Scientist: The target is a DUF3109 domain-containing protein from the FCB group.

Target sequence: MRELFVIEDVAVDGSLVERKFACDLLKCKGACCSLPGGRGAPLLDSEIPEMEAVLPEVLPLLSEEKRRAIEKSGFYEGPRGDYATTCIDDEDCVFVYRENGIAKCAIERAFNDGKTGFRKPISCHLYPIRINRFGGDILRYHEIAECKPAVKKGESENVGVIEFLKPPLTRMYGEEWYGKLEIYAGLKPVERI

Starting minibinder: QRFSRRLERDMAEAAARFERSMVALAERNGPYDERAQEELANEHRRAFARQQGGSLSRAVATELRVRMIQVKFGVEDAFRQ

Predicted structure:
Amino acid sequence: MRELFVIEDVAVDGSLVERKFACDLLKCKGACCSLPGGRGAPLLDSEIPEMEAVLPEVLPLLSEEKRRAIEKSGFYEGPRGDYATTCIDDEDCVFVYRENGIAKCAIERAFNDGKTGFRKPISCHLYPIRINRFGGDILRYHEIAECKPAVKKGESENVGVIEFLKPPLTRMYGEEWYGKLEIYAGLKPVERI
Amino acid sequence: QRFSRRLERDMAEAAARFERSMVALAERNGPYDERAQEELANEHRRAFARQQGGSLSRAVATELRVRMIQVKFGVEDAFRQ
């Protein structure tokens, strides 16, 4: 851990300012949607009813196996405050479908098709940034080997991870907070106050 | 030198005490029990505030939190396989 800094009670791993990252689905094949370890994407308690509301539009996009798994065991597991999506056989999250060999999120597909107002769990949207809680949020980088092509793409295109993830960071913390992050990272000139 | 030498020493000692408690917690519950870690951190923050005369300035509270987060990450690294 190199350096931490704090913006409005959010602690940020200083390495995030320097890391390059731009998702490349053709090369990574959606590996972030098939996380090892048998637990799926972390879910906020508030996301459970949001996901329930979009299920009717999402279910038709899933394989029969995944629809049956949701019917049998639900789409999430764990106690309150520690929910995660259900996975099939320690591999795919129940919301994964594949298109031309690329794992994709059915929740995000329904959103992109204009059928729903919920894009995907914030944890999935923020990947590879992970939020820990410790007297407030801590933003950390979570690297998996399958995402090395995204690192290389970010490096070649000079795209920082916090630039690539502006939409989910703004969704989570707002535009004013994100603007302060940009100033800290040297992506935006310091404004006179 | 943003803080006095005495305050720097006191914060370092508080972080060392917190680290020992966090190692003990990680041995019992593993290094990722965030609820128990938060409770432990609050106990140590309150004890440090009492040592410093009651309340902490925003700058001191932020710095102590940063040091405690660094302890948390160090404990995780020590238990990683």
């Amino acid at each position: 851990m190199r350096e931490l800094f704090v913006i409005e009670d959010v602690a940020v791993d200083g390495s995030l300012v320097e890391r390059k990252f731009a998702c490349d689905l053709l090369k990574c094949k959606g590996a972030c949607c098939s996380l090892p370890g048998g637990r799926g994407a972390p879910l906020l308690d508030s996301e459970i009813p949001e996901m329930e509301a979009v299920l009717p539009e999402v279910l038709p996009l899933l394989s029969e196996e995944k629809r049956r798994a949701i019917e049998k065991s639900g789409f999430y597991e764990g106690p309150r405050g520690d929910y995660a999506t259900t996975c099939i056989d320690d591999e795919d999250c129940v919301f994964v479908y594949r298109e031309n060999g690329i794992a994709k999120c059915a929740i995000e597909r329904a959103f992109n098709d204009g059928k729903t107002g919920f894009r995907k769990p914030i944890s999935c949207h923020l990947y590879p940034i992970r939020i820990n809680r410790f007297g407030g949020d801590i933003l950390r980088y979570h690297e998996i080997a399958e995402c090395k092509p995204a690192v290389k793409k970010g490096e070649s295109e000079n795209v920082g991870v916090i630039e690539f993830l502006k939409p989910p960071l703004t969704r989570m913390y707002g535009e004013e907070w994100y603007g302060k992050l940009e100033i800290y990272a040297g992506l935006k000139p310091v404004e006179r106050i | 030198q943003r803080f006095s030498r005495r305050l720097e020493r006191d914060m370092a000692e508080a972080a060392a005490r917190f680290e020992r408690s966090m190692v003990a917690l990680a041995e019992r519950n593993g290094p990722y029990d965030e609820r128990a870690q938060e409770e432990l951190a609050n106990e140590h923050r309150r004890a440090f505030a009492r040592q410093q005369g009651g309340s902490l300035s925003r700058a001191v509270a932020t710095e102590l939190r940063v040091r405690m987060i660094q302890v948390k990450f160090g404990v995780e690294d020590a238990f990683r396989q």

Colleague: All structures here, and all gains or losses in binding, are computed rather than measured.

Scientist: The first round is K72N, in binder helix 3, where Lys72 rests against target Phe134. Does the variant show enhanced predicted affinity over the starting sequence?

Colleague: No, it is predicted to be diminished, so the start remains the parent sequence. Asn72 still touches Phe134, and binder Phe73 and Asp77 gain contacts with target Arg2. Lysine's long hydrocarbon stem probably covers the aromatic ring better than a short, polar amide does.

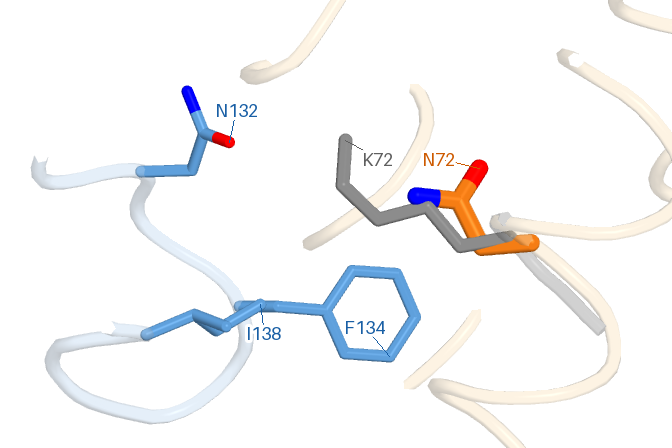
K72N beside target Asn132, Phe134 and Ile138, with the old side chain gray, the new one orange and target residues blue. The close-ups each come from a single predicted structure, whose polar contacts are dashed; only those that persist from model to model count as bonds in the text.

Scientist: V66T alters a helix 3 valine that touches target Leu4. True or false: the variant is predicted to bind less tightly than the parent sequence.

Colleague: False; predicted binding is roughly equal, and Val66 stays. Threonine keeps the Leu4 contact, probably because its branched shape is so close to valine's.

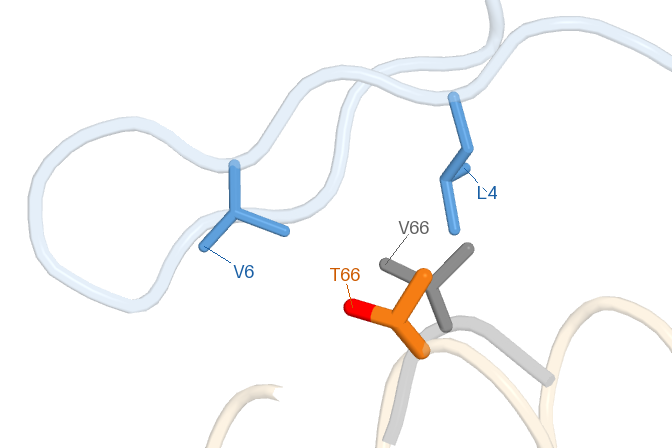
V66T with target Leu4 and Val6.

Scientist: Binder Ile69, in helix 3, sits against target Leu4, Phe134 and Ile138. What's the likely effect of I69W?

Colleague: Likely a large loss in binding, so it is dropped. Tryptophan touches the same residues, but binder Glu38 loses its backbone hydrogen bond to target Gly135, and binder Arg65 loses those to Phe134 and Gly135. New salt bridges form elsewhere, suggesting that the bulky ring shifts the binder off its seat.

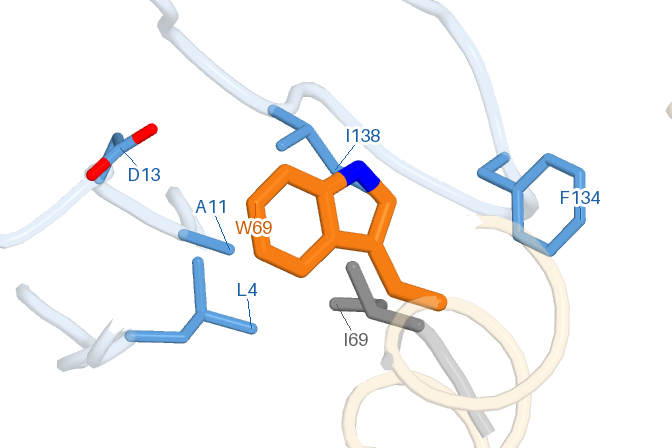
I69W among target Leu4, Ala11, Asp13, Phe134 and Ile138.

Scientist: Binder Glu43, in helix 2, has no lasting target contact, and Gln70, in helix 3, only grazes target Leu4. How would you characterise the impact of E43R/Q70L on the bound state?

Colleague: The bound state is predicted to be stabilised, and this becomes the parent sequence. Arg43 makes no consistent contact either, while Leu70 lies against target Arg2. Leucine may suit that arginine's hydrocarbon stem, and Arg43 may act through charge or helix stability, but neither change can be credited alone.

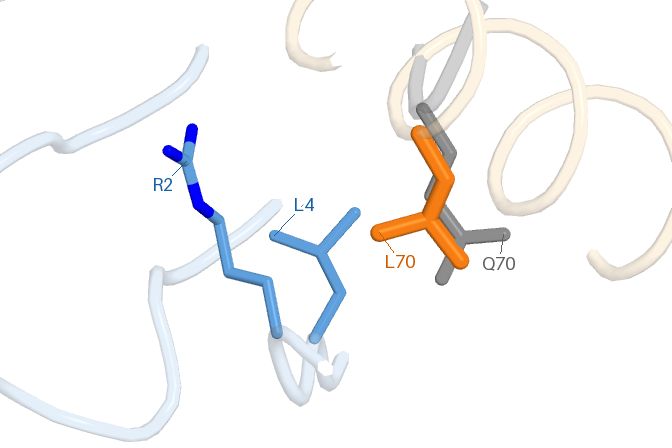
Q70L with target Arg2 and Leu4.

Scientist: Binder Glu38, in helix 2, touches target Phe134 and hydrogen-bonds to the Gly135 backbone. Characterise the binding outcome of E38R.

Colleague: Severely impaired binding is predicted, so Glu38 stays. The variant cannot be placed reliably on the target. A carboxylate can accept a hydrogen bond from a backbone NH, whereas arginine's side chain is a donor, so the change plausibly removes an anchor.

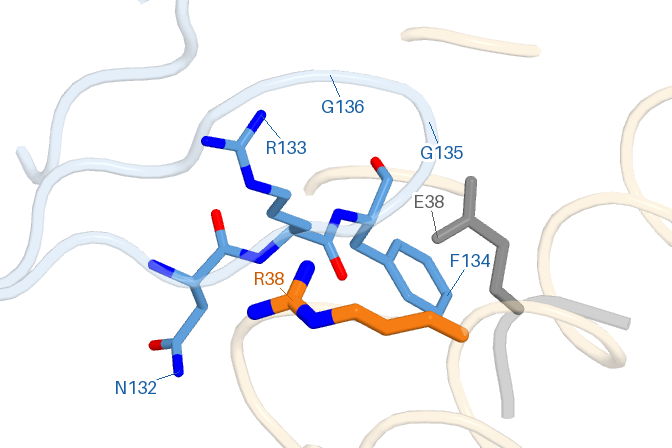
E38R overlaid on the parent's pose, with the target stretch from Asn132 to Gly136.

Scientist: Binder Ala41, also in helix 2, touches target Phe134. Does A41E show enhanced predicted affinity over the parent sequence?

Colleague: No, predicted affinity is comparable, and the change is not kept. Glu41 still meets Phe134, though binder Arg65 loses its hydrogen bond to the target's Gly135 backbone. There seems to be room for a longer side chain, but an acid brings no net benefit.

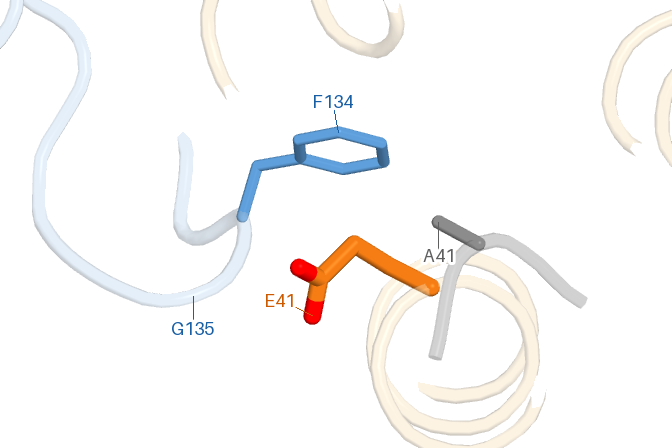
A41E beside target Phe134 and Gly135.

Scientist: In the parent sequence, Glu34 of helix 2 hydrogen-bonds to target Asn132. True or false: the E34K variant is expected to bind less tightly.

Colleague: True, it is expected to bind far less tightly, and it is discarded. No dependable bound arrangement emerges. Lysine reverses the charge and cannot accept a hydrogen bond from the asparagine's amide; either could matter.

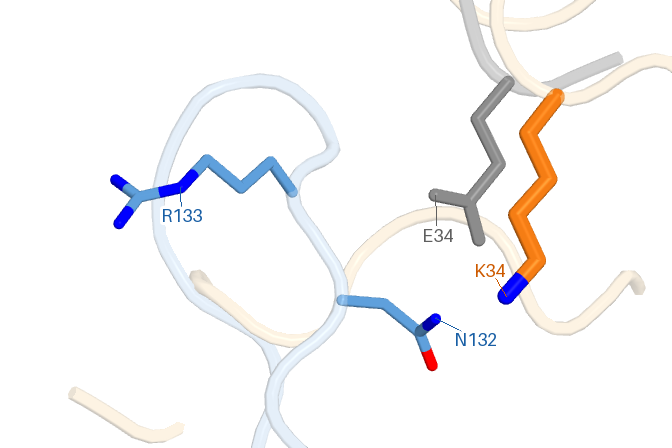
E34K overlaid on the parent's pose, near target Asn132 and Arg133.

Scientist: In binder helix 3, Arg58 forms a salt bridge with target Asp9, and Val66 touches target Leu4. What's the likely effect of R58Y/V66I?

Colleague: Likely a large loss in binding, so the parent sequence stands. The binder's position becomes uncertain. Tyrosine cannot replace the charge pairing with Asp9, and isoleucine might crowd Leu4, but this round doesn't separate those possibilities.

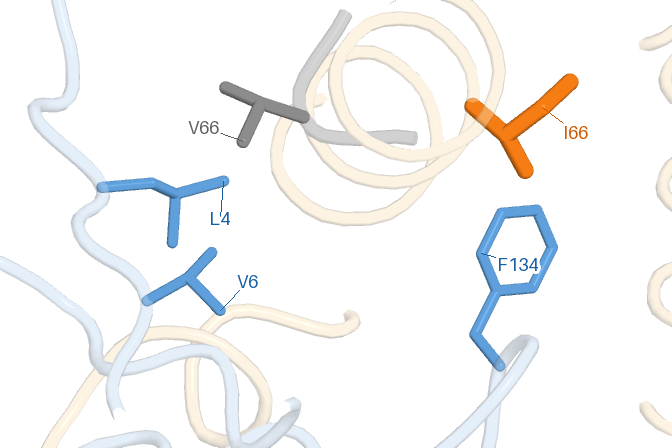
V66I overlaid on the parent's pose, with target Leu4, Val6 and Phe134.

Scientist: Further along that helix, Met68 contacts target Phe134, and binder Phe73 lies against target Arg2, Leu4, Ile138 and Arg140. How would you characterise the impact of M68Q/F73I on the bound state?

Colleague: It is predicted to be strongly destabilised, and neither change is kept. There is no trustworthy pose to inspect. Glutamine is more polar than methionine, and isoleucine lacks phenylalanine's broad face, so either could weaken the hydrophobic contact.

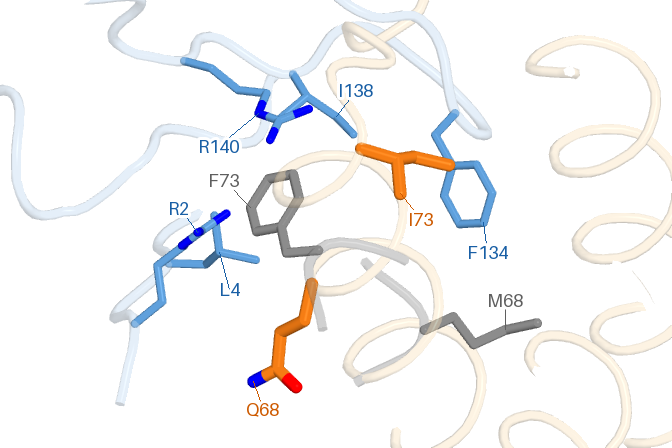
M68Q/F73I overlaid on the parent's pose, with target Arg2, Leu4, Phe134, Ile138 and Arg140.

Scientist: Binder Phe18, in helix 1, and Lys72, in helix 3, both touch target Phe134. Characterise the binding outcome of F18L/K72S.

Colleague: Greatly impaired binding is predicted, and the pair is dropped. Ser72 still reaches Phe134, but Leu18 has no stable hold on the target. Binder Glu38 loses its bond to target Gly135 and binder Thr62 leaves target Val6, while salt bridges appear elsewhere. Shrinking both side chains may loosen the pocket around Phe134 and let the binder slide.

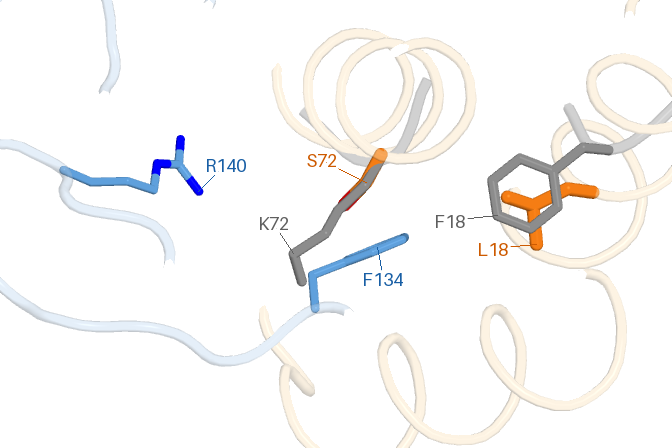
F18L/K72S with target Phe134 and Arg140.

Scientist: I69L/F73D replaces the helix 3 isoleucine on target Leu4, Phe134 and Ile138, and the phenylalanine on target Arg2, Leu4, Ile138 and Arg140. Is predicted affinity enhanced over the parent sequence?

Colleague: No, it is predicted to be sharply diminished, so both are rejected. Leu69 keeps isoleucine's partners. Asp73 trades the ring's packing for a salt bridge with Arg140, while binder Glu76 loses its own bridge to that arginine. The binder seems to give up hydrophobic contact merely to swap one charge pair for another, though Leu69 may contribute too.

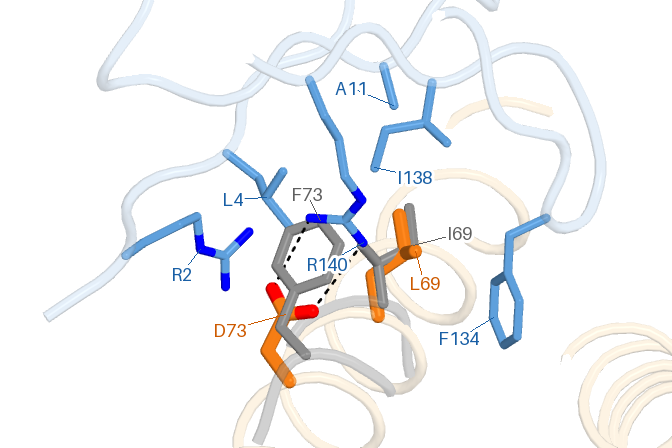
I69L/F73D among target Arg2, Leu4, Ala11, Phe134, Ile138 and Arg140.

Scientist: K72A returns to the binder lysine lying against target Phe134. True or false: this variant is predicted to bind less tightly than the parent sequence.

Colleague: True, its predicted binding is weaker, and Lys72 stays. Ala72 still touches Phe134, and binder Arg35 and Arg65 gain contacts with target Asp82 and Gly135, respectively. Since alanine and asparagine both fall short, lysine's length or charge probably matters.

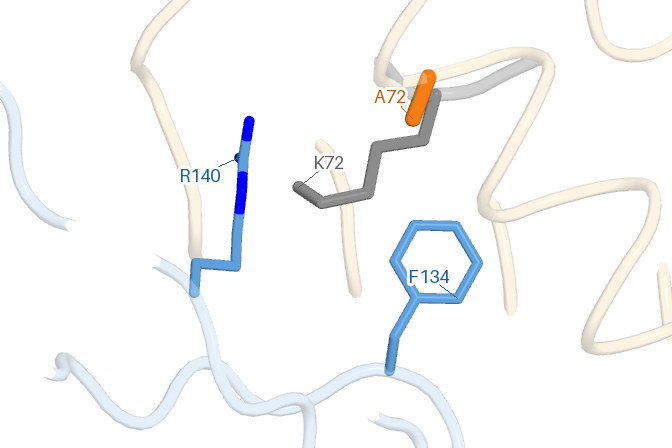
K72A with target Phe134 and Arg140.

Scientist: What's the likely effect of E34G, which removes the helix 2 side chain that hydrogen-bonds to target Asn132?

Colleague: Likely a large loss in binding, so Glu34 remains. The variant has no well-defined placement. Glycine may loosen the helix, but with lysine also faring badly, the simplest inference is that the glutamate itself is needed.

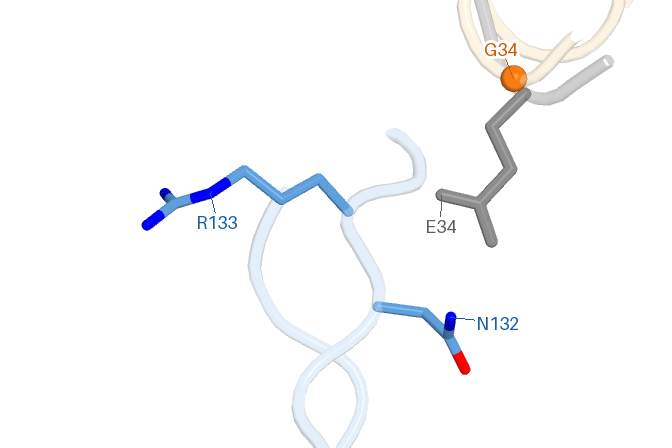
E34G overlaid on the parent's pose, beside target Asn132 and Arg133.

Scientist: Binder Phe18 and Met68 meet target Phe134 from helices 1 and 3. How would you characterise the impact of F18W/M68Y on the bound state?

Colleague: Its computed stability is essentially unaltered, and the parent sequence is retained. Trp18 rests against Phe134, while Tyr68 only brushes it. Another aromatic residue seems acceptable at position 18, although a gain from one change could mask a loss from the other.

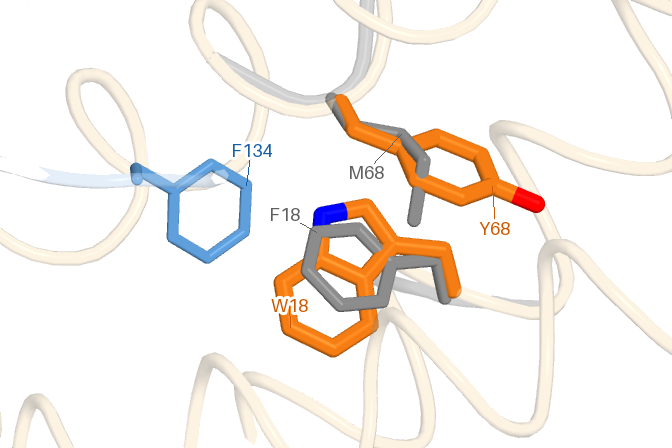
F18W/M68Y around target Phe134.

Scientist: F18E replaces that same helix 1 ring against target Phe134. Characterise the binding outcome.

Colleague: Binding is predicted to be badly impaired, and Phe18 stays. No convincing complex emerges. The likely cost is losing the contact between rings while putting a charge into a hydrophobic pocket, away from water.

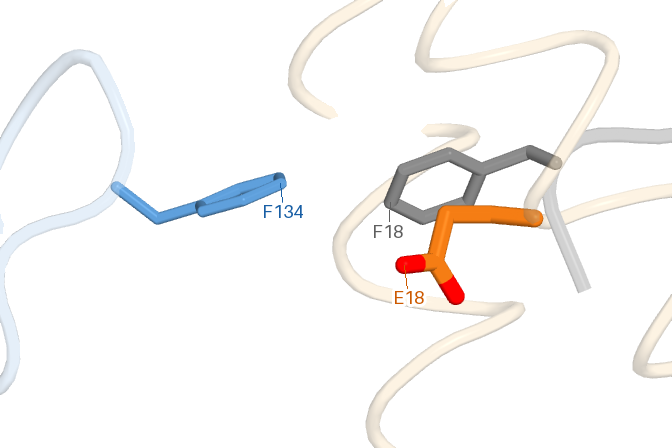
F18E with target Phe134.

Scientist: In binder helix 3, Arg58 pairs with target Asp9, and binder Arg65 hydrogen-bonds to the backbone of target Asp9, Phe134, Gly135 and Asp137. Does R58M/R65K show enhanced predicted affinity over the parent sequence?

Colleague: No, predicted affinity is greatly diminished, so both arginines remain. The binding geometry is left unresolved. Methionine cannot form the salt bridge, and lysine probably cannot span the backbone oxygens that arginine's flat, branched tip reaches. Their separate costs are unknown.

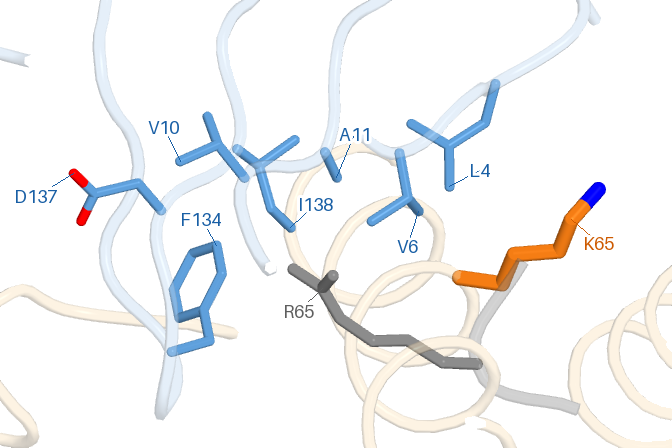
R65K with target Leu4, Val6, Val10, Ala11, Phe134, Asp137 and Ile138.

Scientist: A41F replaces the small helix 2 alanine touching target Phe134. True or false: the variant is predicted to bind less tightly than the parent sequence.

Colleague: False; it is predicted to bind more tightly, and the change is kept. Phe41 covers both Phe134 and Gly135 of the target. Binder Glu38 also gains packing against target Arg133, and binder Arg65 against Gly135. Glutamate gives no gain here, so the benefit probably comes from a broad nonpolar face fitting against the loop.

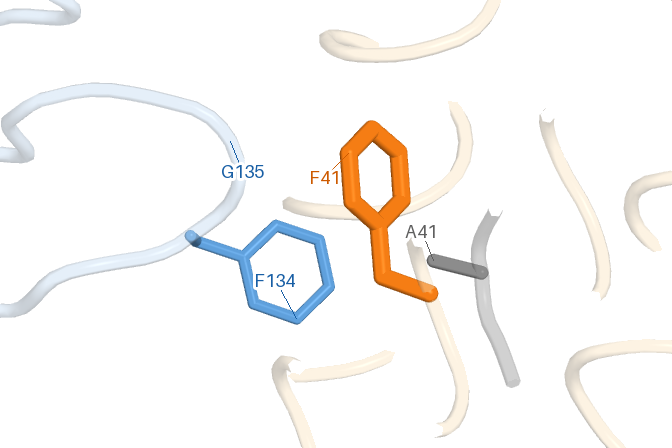
A41F beside target Phe134 and Gly135.

Scientist: Which design comes out best overall?

Colleague: The one carrying A41F/E43R/Q70L, which is predicted to bind far better than the start and has a confidently modelled interface.

Final sequence: QRFSRRLERDMAEAAARFERSMVALAERNGPYDERAQEELFNRHRRAFARQQGGSLSRAVATELRVRMILVKFGVEDAFRQ

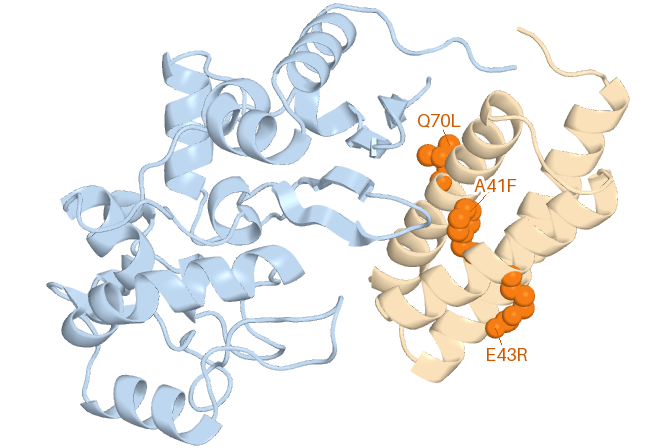
The final complex, with the target pale blue, the binder pale orange and the A41F/E43R/Q70L side chains as orange spheres.

Scientist: What does this target want from a binder?

Colleague: The predictions favor a hydrophobic pocket around target Phe134, built from aromatic rings at binder positions 18 and 41, together with Met68, Ile69 and the long stem of Lys72. Beside it, binder Thr62 covers target Val6, and binder Val66, Ile69 and Phe73 cover target Leu4. Binder Arg43 and Leu70 are favored as a pair, though neither has a steady target contact in the final model to explain why.

They also favor keeping the polar anchors: binder Glu34 to target Asn132, binder Glu38 and Arg65 to the target backbone around Gly135, binder Arg58 to target Asp9, and binder Glu76 to target Arg140. The case for Arg58, Arg65, Met68 and Phe73 rests on paired changes, and that for Thr62 and Glu76 on contacts alone.

The predictions argue against replacing the glutamates at binder positions 34 and 38, putting an acid in place of Phe18 or Phe73, shortening Lys72, or forcing tryptophan into position 69. In these models, new salt bridges do not make up for lost packing or lost bonds to the target's backbone.